User: What surface does this nanobody cover on its target, the bacterial medium/long-chain acyl-CoA thioesterase YigI?

Target: MSAPETAPKFDFNEQVADSFLANRRKSGGLHDFLGFTTVAVGPGTMQGRFEVRDEFLTPFGNMHGGVLSAFCDHLLGTVCYPVMKEGQWAATTEFKINLTRPVTKGEVDGYATIVTMGRTQAVVRIDVHNGGRLCAMAQGTVTIMDPR

Starting nanobody: DVQLVESGGGSVQAGGSLRLSCAASGKNLNLNAVGWFRQAPGKEREGVAAGRVGFATFYYADSVKGRFTVSLDNAENTVYLQMNSLKPEDTALYYCAAASDFIWDFFDADEYAYWGQGTQVTVSS

Predicted complex (target, then binder):
């Protein structure tokens, strides 16, 4: 089976990809507190994952949409690194999220795909599934900056 | 233009194992999702295992978790379903399915455009 078609011109850095998969990037901060991990990395693609915890739930028993927003922002901020030039850095400029299904428990998987990538910007789409069912979708812009 | 061919079905005693194969061929094998479905006599077709092509995760029906495992061989365009600790309740016609478009629910058969003819699995007591 072929993978979904991605933009064919990525310069994929396997060492950077391996470091995300091994979770050897600097730990700490919000992503680490929320338990976000990297499960798969390919040219222009990244899969992240986290487990729903009771602390993520609103008083009504559904996961707060802000957790999914943080997850999508995390993926936006990281998906370009394996395909950027060394020394460049990336930051989320904006994104929109649609919350399409309540989440209460279990694993959440995010599938980020770079839709287009230029010298200074990339557009990224993210589909988020909980137990194989779509629970959020996002699209956003990443700014790519040269080293100072 | 995508063809799916299942193989590996057969009869086995409860507790046994089988491995199903699904070979994909055709033009433009840009598939987004792949899955295994099954249909027992007199029952509706149900999802067994499915996931997004090119990513590491497959989702499993609760009834088969821990017993069934999907794997991919991208070089051979083949999907496998390893079925261990088989039970009589697993008796069914097993189908491989694939989609080229966006998937809302990996276990919704209506979202899959391509289907094999199926392979029979029979588990005796």
């Amino acid at each position: 089976m072929s993978a979904p078609e991605t933009a064919p011109k990525f310069d994929f850095n396997e060492q950077v990809a391996d470091s995300f998969l091994a979770n050897r990037r600097k730990s700490g901060g919000l992503h680490d507190f929320l338990g976000f991990t990297t499960v798969a990395v390919g040219p222009g693609t990244m899969q992240g994952r986290f487990e729903v915890r009771d602390e993520f739930l609103t008083p009504f028993g559904n996961m707060h949409g802000g957790v999914l927003s943080a997850f999508c922002d995390h993926l936006l901020g990281t998906v370009c690194y394996p395909v950027m030039k060394e020394g460049q850095w990336a930051a989320t400029t904006e994104f929109k999220i649609n919350l399409t299904r309540p989440v209460t428990k279990g694993e959440v998987d995010g599938y980020a795909t770079i839709v287009t990538m230029g010298r200074t910007q990339a557009v990224v789409r993210i589909d988020v599934h909980n137990g194989g069912r779509l629970c959020a979708m996002a699209q956003g812009t990443v700014t790519i900056m040269d080293p100072r | 233009d995508v063809q799916l061919v299942e193989s590996g079905g057969g009869s086995v005693q409860a507790g046994g194992s089988l491995r199903l194969s699904c070979a994909a061929s055709g033009k433009n094998l840009n598939l987004n999702a792949v899955g295994w479905f099954r249909q027992a006599p007199g029952k509706e077709r149900e999802g067994v295992a499915a996931g997004r092509v090119g990513f590491a995760t497959f989702y499993y029906a609760d009834s088969v978790k821990g017993r069934f495992t999907v794997s991919l061989d991208n070089a051979e365009n083949t999907v496998y379903l390893q079925m261990n600790s088989l039970k009589p309740e697993d008796t069914a016609l097993y189908y491989c399915a694939a989609a080229s478009d966006f998937i809302w629910d990996f276990f919704d058969a209506d979202e899959y455009a391509y289907w094999g003819q199926g392979t029979q699995v029979t588990v005796s007591s």

Expert: It covers a patch of strands, an adjoining loop and the target's N-terminal tail. None of the binders discussed here has been made or tested, so structures and outcomes alike are predictions. Each round mutates the template, meaning the best design so far.

User: In the binder's CDR2, F55 rests against target T45, Q47 and Y111, while T57 hydrogen-bonds to target Q47 and R49. Does F55W/T57I make a better or a worse binder?

Expert: A worse one, by prediction. No reliable bound arrangement emerges. Tryptophan may be too bulky, and isoleucine cannot make threonine's side-chain hydrogen bonds, but neither effect is isolated.

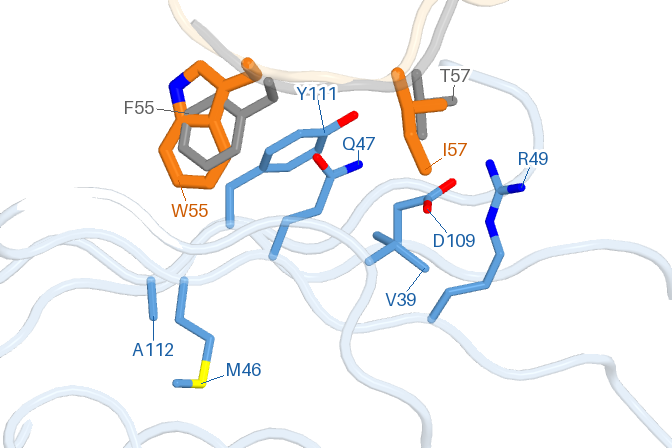
F55W/T57I near target Q47, R49 and Y111, with old side chains gray, new ones orange and target residues blue. In every panel, a dashed line is a polar contact in that particular model; a bond that most other predictions lack is treated as absent in the text.

User: Binder Y59 hydrogen-bonds to target D109 and Y111 and lies against G131 and G132. Would you expect F55T/Y59H, which also removes the ring at 55, to destabilise the complex?

Expert: Yes, it is likely destabilised. The binder's placement becomes uncertain, and either mutation could be responsible.

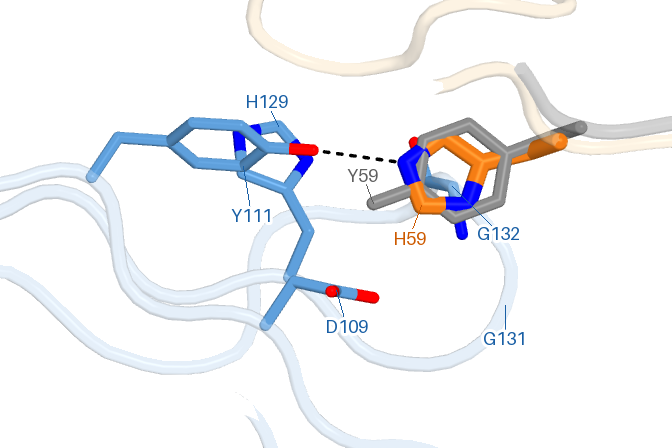
Y59H beside target D109, Y111, G131 and G132.

User: Assume Y59I alone replaces that hydrogen-bonding tyrosine. Is binding predicted to drop?

Expert: No, it's predicted to rise, and this becomes the template. Isoleucine only grazes the target, but binder R52 gains a hydrogen bond to target H129, F55 reaches target M46, and T57 meets target V39. Binder A56, T57 and I103 each lose a hydrogen bond. The smaller side chain may let CDR2 settle more favorably overall.

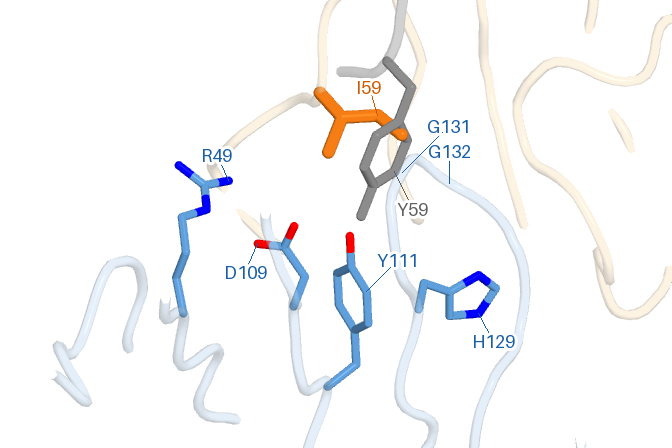
Y59I among target R49, D109, Y111 and G132.

User: Binder N30 in CDR1 has no lasting contact. F106 in CDR3 sits against target Y111, H129 and G132, bonding backbone to backbone with G132. What happens to binding in N30Y/F106Y?

Expert: It likely goes down. Y30 reaches target A3 and P4, but Y106 loses target Y111, and binder R52 loses its bond to target H129. The added hydroxyl at 106 may fit poorly, though either mutation could contribute.

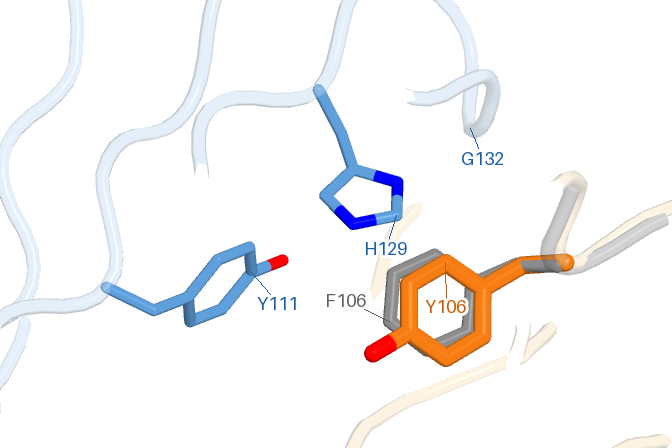
F106Y with target Y111, H129 and G132.

User: In CDR3, D105 forms a salt bridge with target R133, and F107 brushes target G131. Is D105E/F107V a better or a worse binder?

Expert: A far worse one is predicted, with no dependable placement. Glutamate keeps the charge, so its extra length or the loss of the ring at 107 may be the trouble.

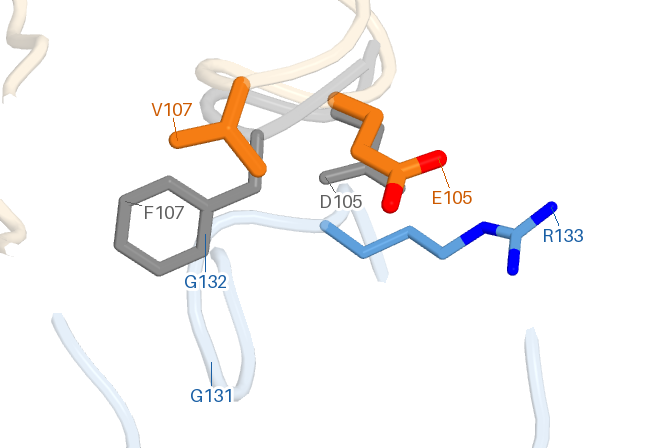
D105E/F107V beside target G131, G132 and R133.

User: Would you expect F106V, changing only the residue against target Y111, H129 and G132, to destabilise the complex?

Expert: Yes, likely severely, and the model cannot place the binder with confidence. Short, branched valine probably cannot span the surface that phenylalanine covers.

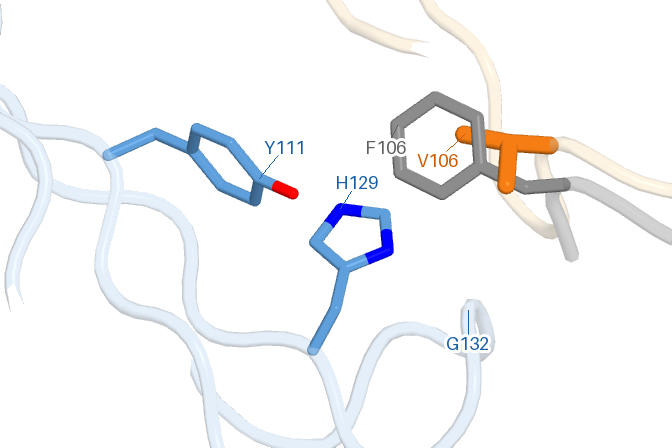
F106V facing target Y111, H129 and G132.

User: Assume D105L replaces the partner of target R133. Is binding predicted to drop?

Expert: Yes, it's predicted to drop sharply, leaving no trustworthy bound structure. Leucine resembles aspartate in shape but has no charge, which suggests that the salt bridge matters.

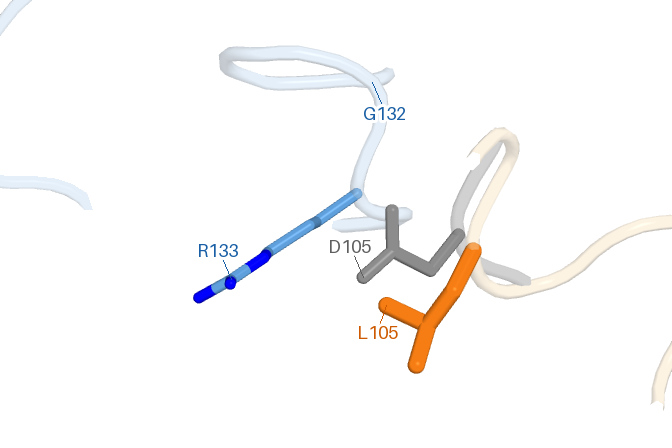
D105L next to target G132 and R133.

User: R52 in CDR2 lies on target Y111, pairs with D127 and hydrogen-bonds to H129, while binder I59 makes only glancing contacts. What happens to binding in R52A/I59Y?

Expert: It likely falls steeply, with no clear docking. Restoring tyrosine undoes the earlier gain, and alanine probably leaves a gap over target Y111.

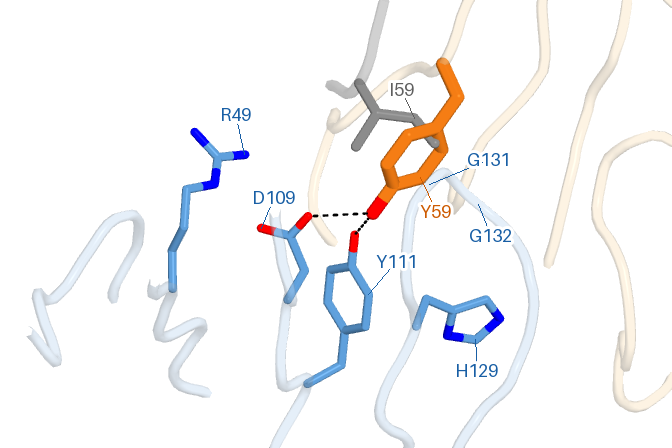
I59Y near target R49, D109 and Y111.

User: I103 in CDR3 only skims target H129. Does I103S make the binder better or worse?

Expert: Neither; predicted binding stays comparable, and the template is unchanged. Serine skims the same residue, although binder R52 loses its hydrogen bond there. This side chain seems to contribute little.

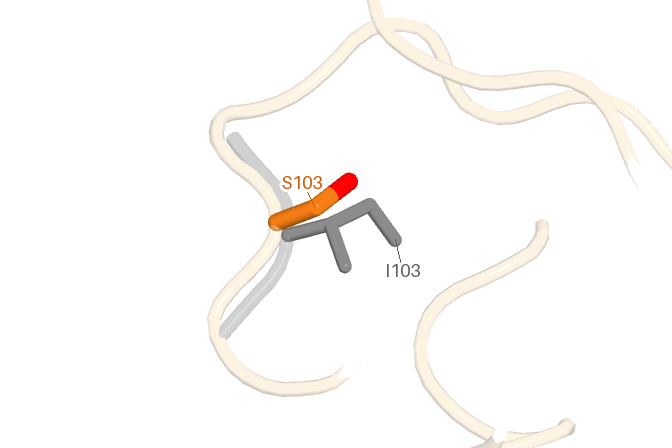
I103S, with no target residue close enough to draw.

User: Binder F55 now covers target T45, M46, Q47 and Y111, and F102 in CDR3 leans on target D127 and L134. Would you expect F55S/F102K to destabilise the complex?

Expert: Yes, it is likely much less stable, and no convincing arrangement appears. Exchanging two aromatic rings for polar side chains probably sacrifices nonpolar packing, in unknown shares.

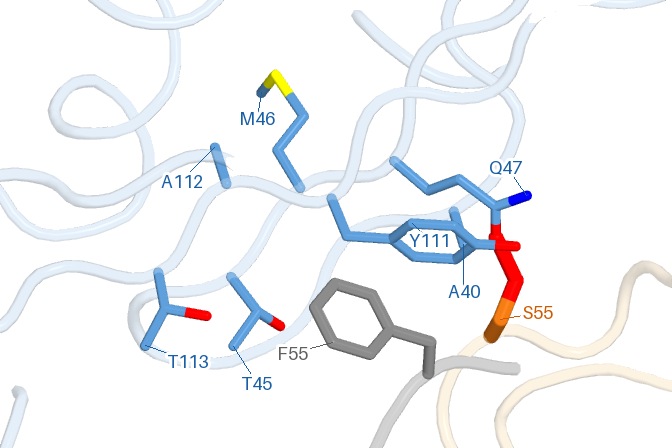
F55S among target T45, M46, Q47 and Y111.

User: Assume N28D is introduced in CDR1, where the asparagine has no persistent target contact. Is binding predicted to drop?

Expert: No, it's predicted to stay level, and the mutation is not kept. Aspartate finds no steady partner either, which probably explains why the charge is tolerated.

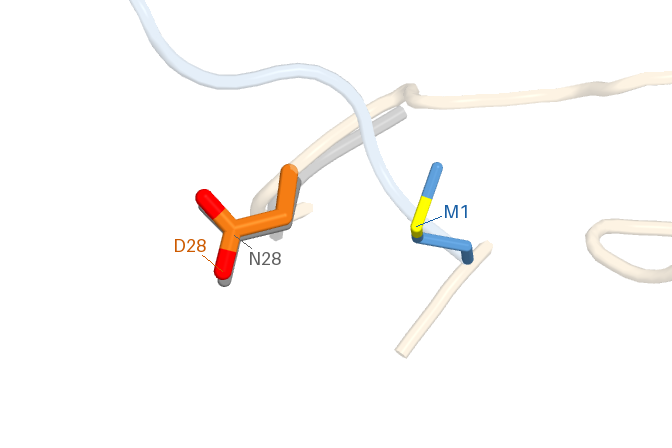
N28D with target M1.

User: What happens to binding in F55D/F102N, which again replaces the rings lying on target Y111 and L134?

Expert: It likely goes far down, with no reliable contacts to inspect. A second polar pair strengthens the inference that at least one of these rings is needed.

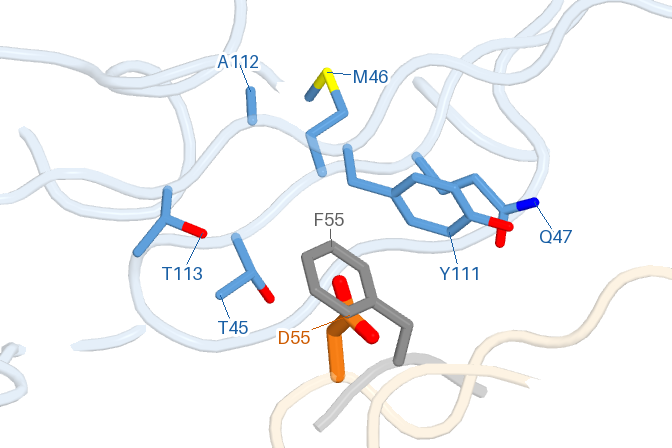
F55D near target T45, M46, Q47 and Y111.

User: G54 in CDR2 hardly reaches target T45. W104 in CDR3 rests on target L134, and their backbones share a hydrogen bond. Is G54K/W104S a better or a worse binder?

Expert: A far better one, by prediction, and it becomes the template. K54 lies against target T45, and S104 keeps both interactions with target L134, while binder T57 loses target V39 and framework K65 loses a salt bridge to target E107. Lysine may add useful packing, and a backbone bond needs no bulky ring, but the credit cannot be divided.

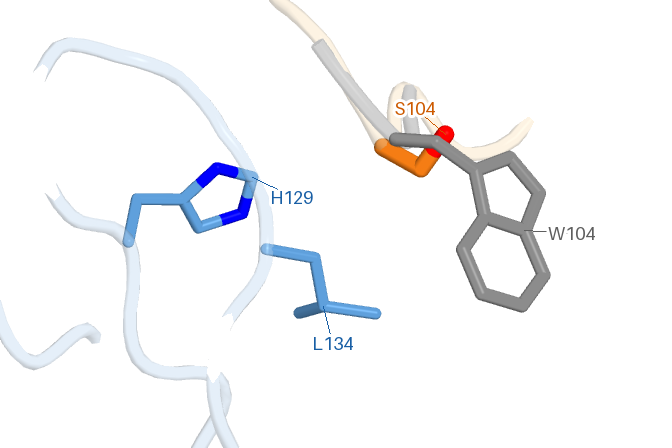
W104S beside target H129 and L134.

User: Binder T57 touches and hydrogen-bonds to target Q47. Would you expect T57S to destabilise the complex?

Expert: No, stability likely stays the same, and the template keeps threonine. Serine loses the packing but holds the hydrogen bond, and the binder's K65 salt bridge returns. The methyl group appears dispensable.

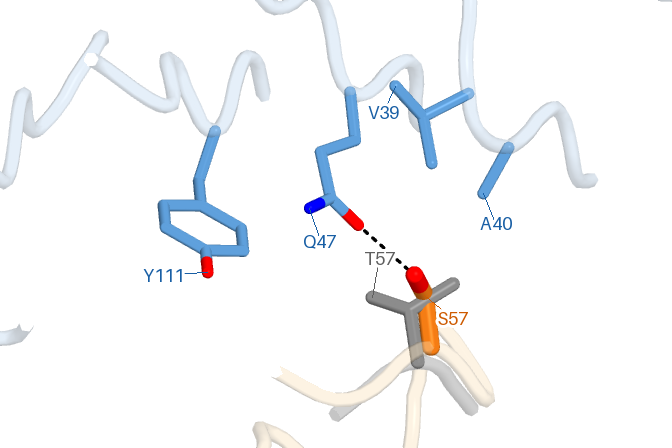
T57S near target V39, Q47 and Y111.

User: Assume R52F replaces the arginine that rests on target Y111 and bonds with D127 and H129. Is binding predicted to drop?

Expert: No, it's predicted to rise, giving a new template. F52 sits against target Y111 and H129, though the salt bridge and hydrogen bond vanish and binder F102 leaves target D127. Covering those two target rings apparently matters more than pairing charges here.

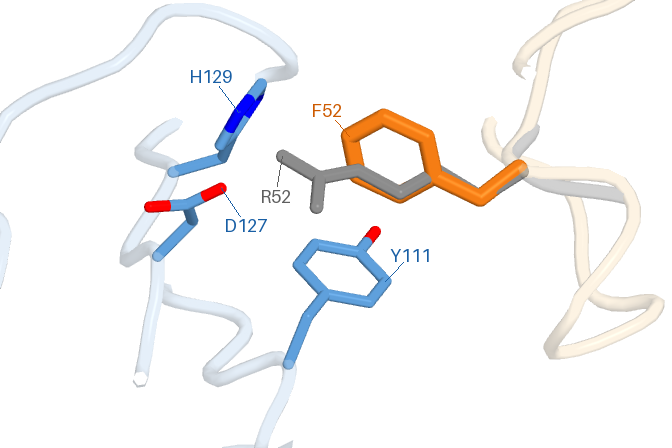
R52F with target Y111, D127 and H129.

User: Binder T57 still bonds to target Q47, and I59 lightly brushes target D109, Y111, G131 and G132. What happens to binding in T57S/I59Y?

Expert: It likely goes down. S57 keeps its bond and Y59 regains those to target D109 and Y111, while framework N77 loses one to the backbone of target M1. The earlier single mutations point to tyrosine as the cause, although its own contacts don't explain why.

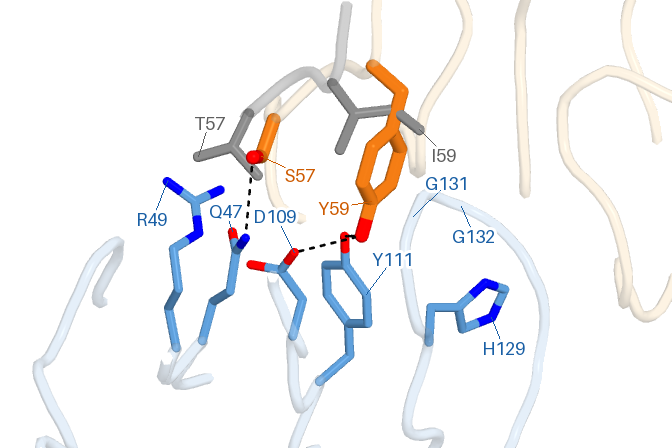
T57S/I59Y among target Q47, R49, D109 and Y111.

User: Binder N30 grazes the target's tail from S2 to E5, and F55 nestles against target T45, M46, Q47, Y111 and A112. Does N30D/F55R make a better or a worse binder?

Expert: A far worse one, the prediction says. D30 grazes only target S2. R55 hydrogen-bonds to target T113 and the A112 backbone but gives up M46 and Q47, and binder F52, V53 and K54 each lose a contact. Arginine may unsettle CDR2 packing, though N30D could share the blame.

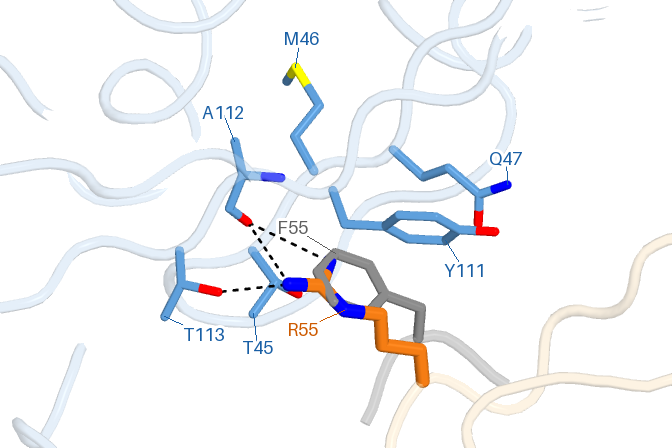
F55R beside target T45, Y111, A112 and T113.

User: Which design comes out best overall?

Expert: The one carrying R52F/G54K/Y59I/W104S. It is predicted to bind far better than the starting nanobody, and its interface is modelled with confidence.

Final nanobody: DVQLVESGGGSVQAGGSLRLSCAASGKNLNLNAVGWFRQAPGKEREGVAAGFVKFATFIYADSVKGRFTVSLDNAENTVYLQMNSLKPEDTALYYCAAASDFISDFFDADEYAYWGQGTQVTVSS

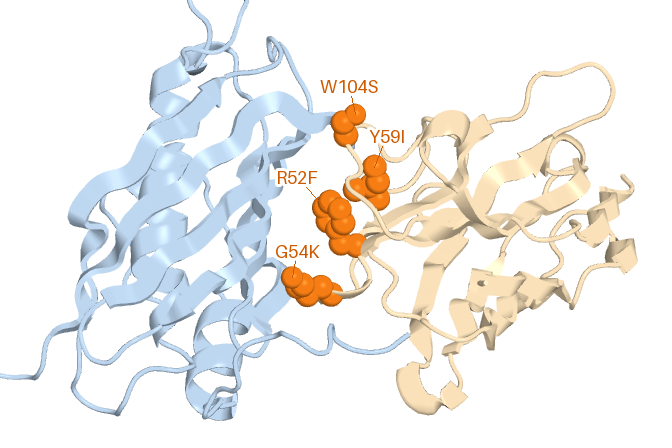
The final complex, with the target pale blue, the binder pale orange and the R52F/G54K/Y59I/W104S side chains as orange spheres.

User: What does this target want from a binder?

Expert: The predictions favor phenylalanines around target Y111 and H129: binder F52 on both, F55 between target Y111 and the T45 to Q47 stretch, and F106 on target H129 and G132. Binder F102 covers target L134, while binder L31, V34, V53 and V79 surround target M1 with nonpolar side chains.

The favored polar anchors are binder D105 opposite target R133, a small hydroxyl side chain at 57 for target Q47, and backbone bonds from 104 and 106 to target L134 and G132. Isoleucine is preferred to tyrosine at binder 59, and K54 with S104 is favored as a pair. Binder positions 28 and 103 tolerate the mutations tried.

The predictions argue against removing the charge at 105 or shrinking 106 to valine. Every variant replacing F55 also fares worse, though always alongside another mutation. Extra hydrogen bonds alone are a poor guide here, since at both 52 and 59 predicted binding improves when a nonpolar side chain replaces one that makes them.